Nanobody mutations against a fructose-like EIIA protein

The target is the fructose-like EIIA component of the Escherichia coli phosphotransferase system (PTS). Its site is a mostly helical surface, where leucine, methionine and tyrosine side chains lie among polar and charged ones.

Target sequence: MAALTASCIDLNIQGNGAYSVLKQLATIALQNGFITDSHQFLQTLLLREKMHSTGFGSGVAVPHGKSACVKQPFVLFARKAQAIDWKASDGEDVNCWICLGVPQSGEEDQVKIIGTLCRKIIHKEFIHQLQQGDTDQVLALLNQTLSS

Starting nanobody sequence: EVQLVESGGGLVQPGGSLTLSCAASGSLSSIDILAWYRQAPGKKRELVAGITRDGQTLYMDSVKGRFTISRDNAKNSVYLQMNSLRAEDTAVYYCTATIFREERPDDVDYWGQGTLVTVSS

Backbone model:
Amino acid sequence: MAALTASCIDLNIQGNGAYSVLKQLATIALQNGFITDSHQFLQTLLLREKMHSTGFGSGVAVPHGKSACVKQPFVLFARKAQAIDWKASDGEDVNCWICLGVPQSGEEDQVKIIGTLCRKIIHKEFIHQLQQGDTDQVLALLNQTLSS
Amino acid sequence: EVQLVESGGGLVQPGGSLTLSCAASGSLSSIDILAWYRQAPGKKRELVAGITRDGQTLYMDSVKGRFTISRDNAKNSVYLQMNSLRAEDTAVYYCTATIFREERPDDVDYWGQGTLVTVSS
Repeated sequence: MAALTASCIDLNIQGNGAYSVLKQLATIALQNGFITDSHQFLQTLLLREKMHSTGFGSGVAVPHGKSACVKQPFVLFARKAQAIDWKASDGEDVNCWICLGVPQSGEEDQVKIIGTLCRKIIHKEFIHQLQQGDTDQVLALLNQTLSS
Repeated sequence: EVQLVESGGGLVQPGGSLTLSCAASGSLSSIDILAWYRQAPGKKRELVAGITRDGQTLYMDSVKGRFTISRDNAKNSVYLQMNSLRAEDTAVYYCTATIFREERPDDVDYWGQGTLVTVSS
């Protein structure tokens, strides 16, 4: 998986629901050249959320999906000033999204990355940096996290 | 408005097969996700399988390889082929249609009335 760059991060997305947020994440993925079809990837993300919410807790969701339109594993980050309902298991609204896409053959990468993120999300310092950091701070945090 | 009517439920022995059908009263072209949910007595309703407008599918782990969701837009229908049925598959099965709303926080779900599947010897 290639390192994240600043174009993978949007600290001020808009919208008040899952469709709007996921659409913006798919657009960012398309603009970065990670996917060949933003509509197809959006449908992947929506279907995955229907199975179980990706609201992992403490204001963070991890939308993810495996799709033929994904060229290589990628991670994006988005933040919103106003948190919105994501049906998270801890009942808290979500204002940070770590979005993961993998190719159709990328199940092992997906499992590894999700596991890594789940272990980090339980730490208050990690959450604080996601919620308060500027682009460079968030970028450094995520690249360090995902390089292990 | 979308009305959904399930059929095909019934009593079947372990290892048997059933096909559930769901007929929609209108065109499926506006539906973002078609899915089958199930609810066993005393359990929470759970998504069994879903299919997107462009044909992507997702299954719960316990049914992968045994169940297949499909859709036929010309007939405004969605199907669930259930093979190698087990006692734990006993439940009321519901057909659902979801339309996402870009400017609203909630989606719109339409539900059928359900069809009972009983897996018992």

Every structure here, and every gain, loss or lack of change, is estimated by computation rather than measured. Residues are numbered sequentially along each chain, not by an antibody scheme. All mutations are in the binder, whose variable loops are CDR1, CDR2 and CDR3. Each mutant is made from and compared with the baseline, the best design so far.

1. What does E103N, which removes a negative charge from CDR3, do? Result: Predicted binding is essentially unchanged. Glutamate and asparagine both only graze target N16, which suggests that the interface depends little on this side chain. The starting design remains the baseline.

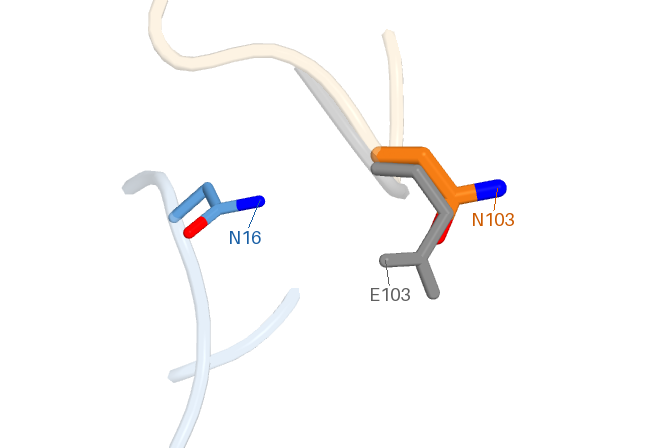
E103N is shown near target N16, with the old side chain in gray, the new one in orange and the target in blue. Here and below, any dashes link polar atoms that lie close in one sampled model; the text follows the consensus of the predictions, so the two can differ.

2. How does D54S in CDR2 fare? Result: It comes out about level in the prediction and is not kept. Aspartate hydrogen-bonds to target Q43 through side chain and backbone, whereas serine merely brushes target Q40. New hydrogen bonds, from binder D32 to target Q43 and from binder Q56 to target S67, may compensate.

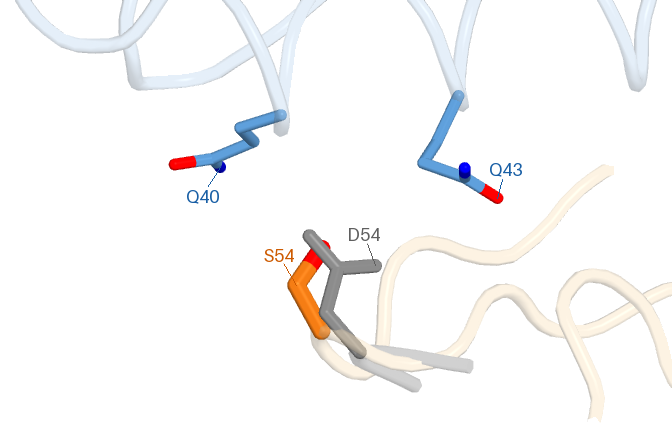
D54S is shown with target Q40 and Q43.

3. What happens when Q56E adds a negative charge to CDR2? Result: Predicted affinity increases. Glutamine hydrogen-bonds to target T44 and the Q40 backbone, while glutamate bonds to target Q40, S67, Q104 and the A68 backbone. A carboxylate probably suits this cluster of hydrogen-bond donors. Elsewhere, binder K64 gains a salt bridge with target E107. Q56E joins the baseline.

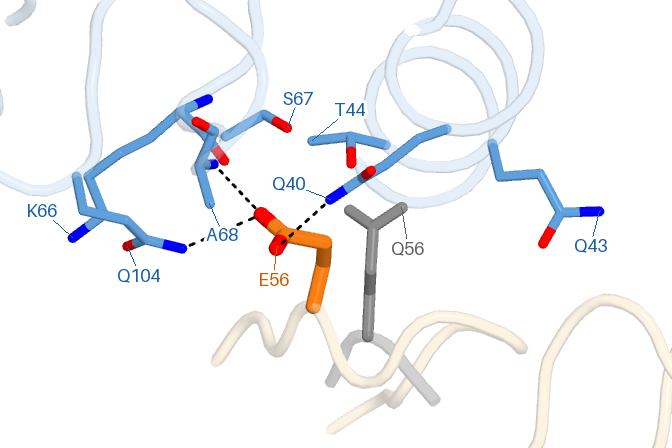
Q56E is shown among target Q40, T44, S67, A68 and Q104.

4. Does T98I in CDR3 make a difference? Result: The predicted effect is neutral, and T98 stays. Both side chains are branched and rest against target K50, so the threonine hydroxyl appears dispensable in this setting.

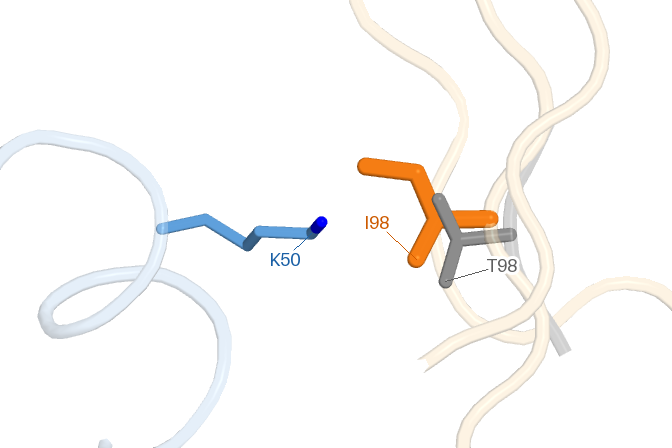
T98I is shown beside target K50.

5. What is the effect of I33W in CDR1? Result: Predicted binding is greatly reduced. Isoleucine lies against target L47, but with tryptophan the nanobody cannot be placed reliably on the target, so there are no new contacts to interpret. The large ring plausibly does not fit the available space. The baseline keeps I33.

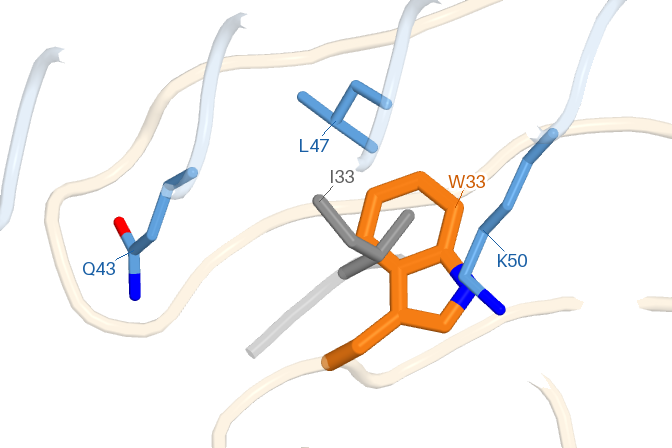
I33W is shown with target Q43, L47 and K50.

6. How does F100I in CDR3 compare with the baseline? Result: It comes out behind in the prediction and is dropped. Phenylalanine sits against target Y19 and L46. Isoleucine reaches both, plus target Q43, but binder R53 loses its backbone hydrogen bond to that glutamine. A flat ring may cover this hydrophobic patch better than a branched chain does.

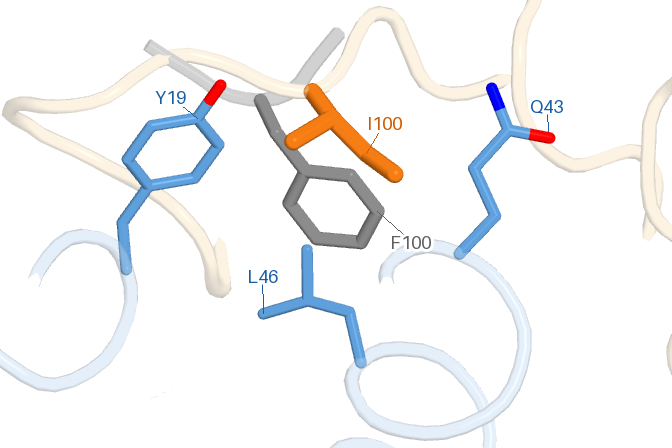
F100I is shown against target Y19, Q43 and L46.

7. What follows from D54N in CDR2? Result: Predicted affinity holds about steady. Asparagine preserves the contact with target Q40 and removes a negative charge close to target D37. Since that brings no clear benefit, any repulsion between the two aspartates is probably mild. D54 stays.

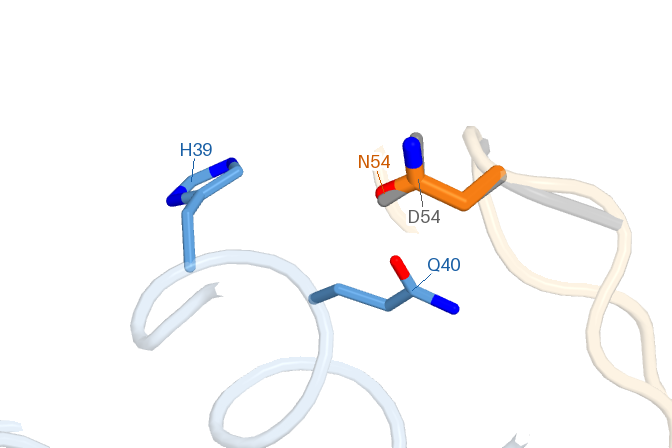
D54N is shown near target H39 and Q40.

8. What does P105D do in CDR3? Result: The predicted effect is positive. Proline has no consistent contact with the target, whereas aspartate hydrogen-bonds to the backbone of target G17, Y19 and S20 and to the S20 side chain. Backbone NH groups near the start of a helix often welcome a carboxylate, which may explain the gain. P105D is carried forward with Q56E.

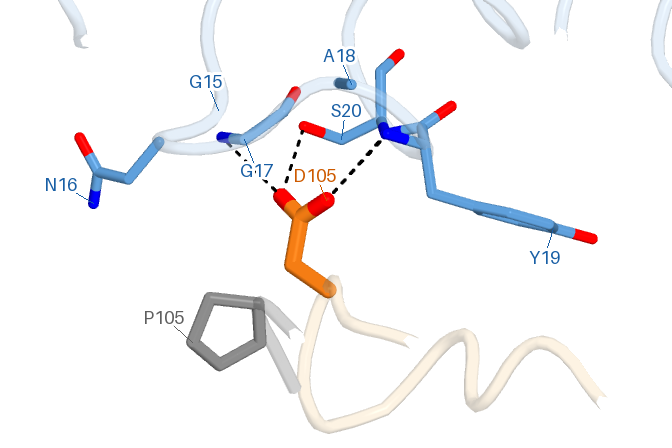
P105D is shown alongside the target stretch from G15 to S20.

9. What if E56Q now returns this CDR2 position to glutamine? Result: Predicted affinity decreases. Glutamate's hydrogen bonds to target Q40 and the A68 backbone give way to glancing contacts, and the salt bridge between binder K64 and target E107 disappears. This agrees with mutant 3, and E56 is retained.

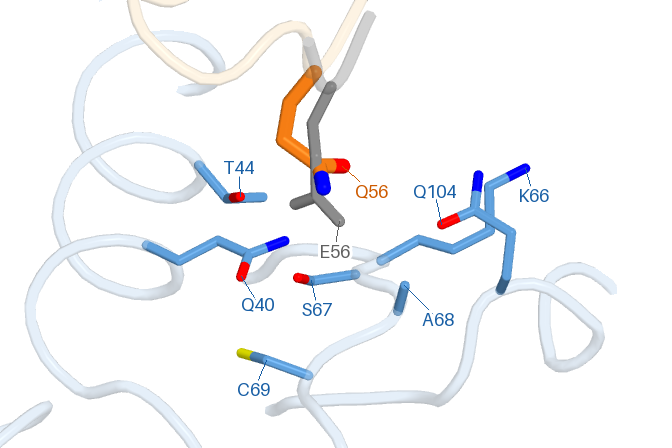
E56Q is shown with target Q40, T44, S67, A68 and Q104.

10. How does D54N in CDR2 behave with binder D105 present? Result: Predicted binding is again about the same. Either residue leans on target Q40, reinforcing the inference that charge matters little here. The baseline does not change.

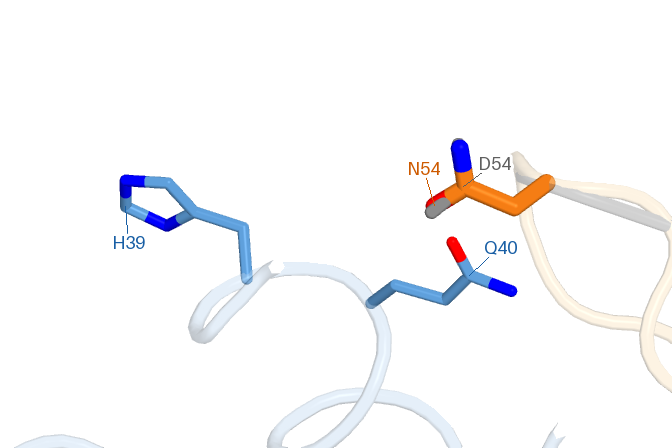
D54N is shown beside target H39 and Q40.

11. What happens with G50F in CDR2? Result: The predicted effect is strongly negative, so glycine stays. Glycine scarcely reaches target L47, while phenylalanine presses on target L47 and M51. The nanobody shifts, however, and binder T52 loses contact with target Q43 and L47, as does binder framework L47 with target K50. The ring seems to act as a wedge, even though its neighbours are suitably hydrophobic.

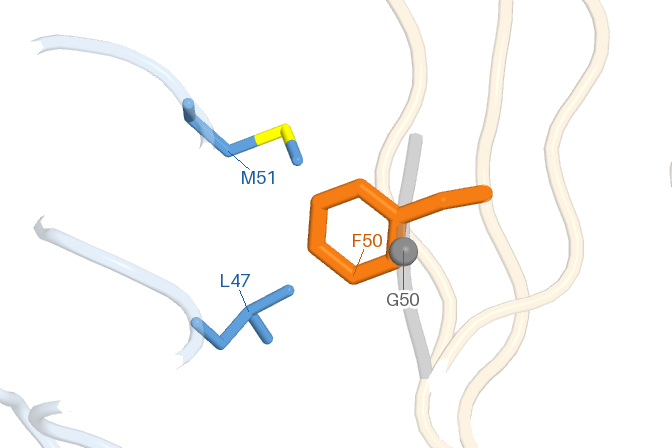
G50F is shown with target L47 and M51.

12. Where does Y59Q in CDR2 rank? Result: It roughly ties with the baseline in the prediction and is not adopted. Tyrosine and glutamine each only skim target M51. Binder D32 loses its hydrogen bond to target Q43, apparently at little cost.

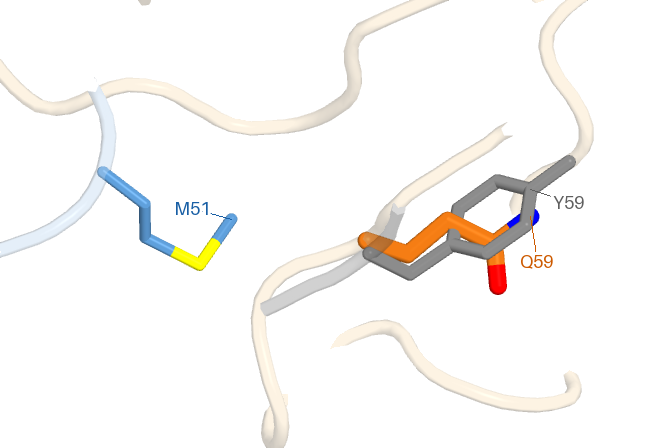
Y59Q is shown near target M51.

13. And Y59M, at the same position? Result: Predicted binding is slightly reduced, so Y59 stays. Methionine makes the same marginal contact with target M51 as tyrosine and glutamine do, and the contacts do not explain the small drop.

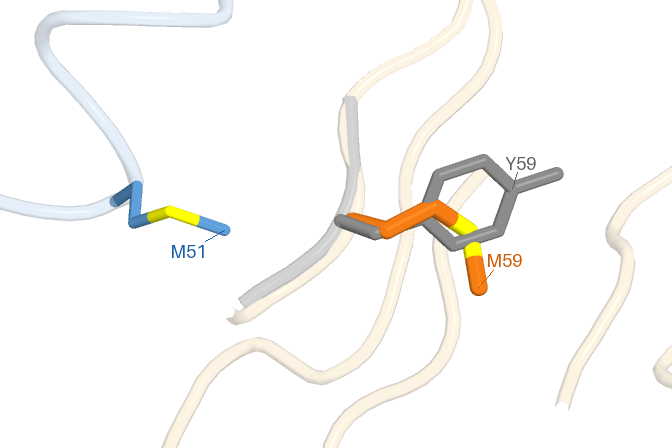
Y59M is shown near target M51.

14. What does removing a CDR3 side chain with E102G do? Result: Predicted affinity hardly moves. Glutamate lies against target Y19 and K23 and forms a salt bridge with the lysine, while glycine keeps only a faint contact with the tyrosine. Surface salt bridges compete with water and often contribute little, as may be the case here. The mutation is not kept.

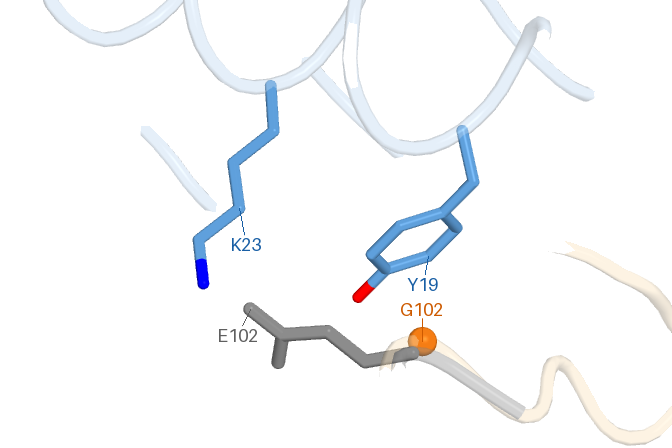
E102G is shown with target Y19 and K23.

15. How does D107Y in CDR3 fare? Result: It comes out slightly ahead in the prediction. Aspartate's salt bridge with target K50 is exchanged for tyrosine packing against target Y19 and L46. Binder F100 also gains contact with target L42 and Q43, and binder D105 forms a salt bridge with target K23. Fuller coverage of the hydrophobic patch may just outweigh the lost charge pair. D107Y enters the baseline.

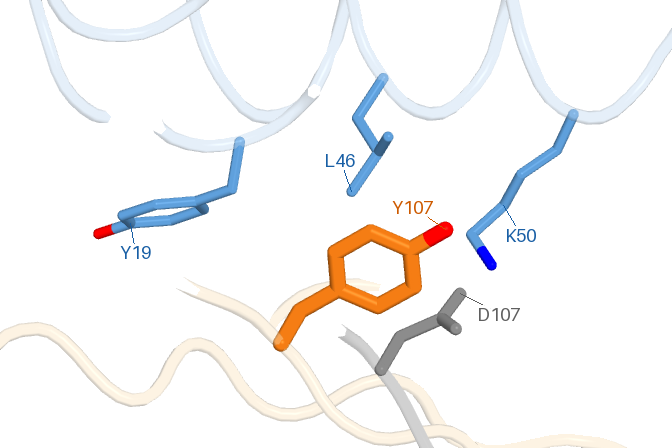
D107Y is shown with target Y19, L46 and K50.

16. What does E56Q in CDR2 do with binder Y107 in place? Result: This time the predicted effect is neutral. Glutamine gives up hydrogen bonds to target Q40, T44, S67 and A68, but still rests on target S67 and bonds to target Q104. Binder D54 also gains a hydrogen bond to target Q40. These contacts may cushion the change, suggesting that glutamate's advantage depends on the rest of the design. E56 stays.

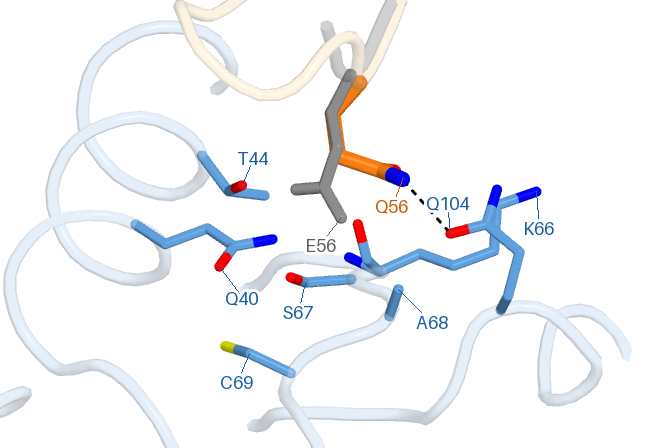
E56Q is shown amid target Q40, T44, S67, A68 and Q104.

17. What is the effect of D105W in CDR3? Result: Predicted binding is about unchanged, and D105 stays. Aspartate's hydrogen bond to target S20 and salt bridge with target K23 are replaced by tryptophan lying across target Q14, G15, S20 and Q24, while binder E102 pairs with the lysine. Broad packing seems able to stand in for the polar contacts.

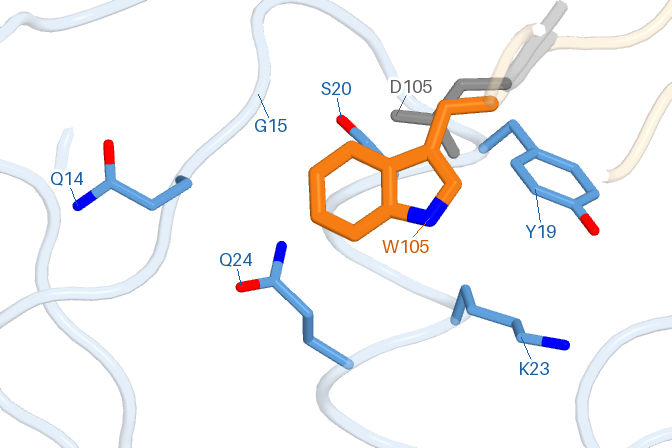
D105W is shown with target Q14, G15, S20, K23 and Q24.

The best design of the series is mutant 15, which combines Q56E, P105D and D107Y. It comes out far ahead of the start in the prediction, and its interface is modelled with confidence.

Final sequence: EVQLVESGGGLVQPGGSLTLSCAASGSLSSIDILAWYRQAPGKKRELVAGITRDGETLYMDSVKGRFTISRDNAKNSVYLQMNSLRAEDTAVYYCTATIFREERDDYVDYWGQGTLVTVSS

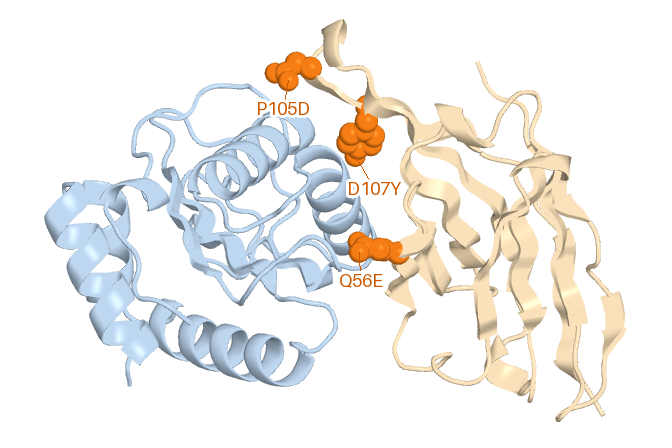
The whole final complex is shown with the target in pale blue, the binder in pale orange and the side chains that differ from the start as orange spheres.

What does this target want from a binder? The predictions favor a closely fitted hydrophobic centre. Binder I33, L47, L58 and M60 together cover target L46, L47 and M51, while aromatic rings at binder 100 and 107 cover target Y19 and L46. Phenylalanine is plainly preferred to isoleucine at 100, and tyrosine slightly preferred to aspartate at 107.

Around that centre, they favor side chains that reach polar partners. Glutamate at binder 56 engages target Q40, S67, A68 and Q104, although glutamine matches it once binder Y107 is present. Binder 105 appears to benefit from engaging the region around target S20, whether through aspartate's hydrogen bonds or tryptophan's packing. In the final model, binder D32 and R53 also bond to target Q43, and binder K64 and D109 pair with target E107 and K50 respectively, though no mutant tests these positions directly.

The substitutions tried at binder 54, 59, 98, 102 and 103 offer no predicted gain. Above all, the predictions favor avoiding bulk next to target L47: tryptophan at binder 33 and phenylalanine at binder 50 bring the largest computed losses, so isoleucine and glycine are the preferred residues there.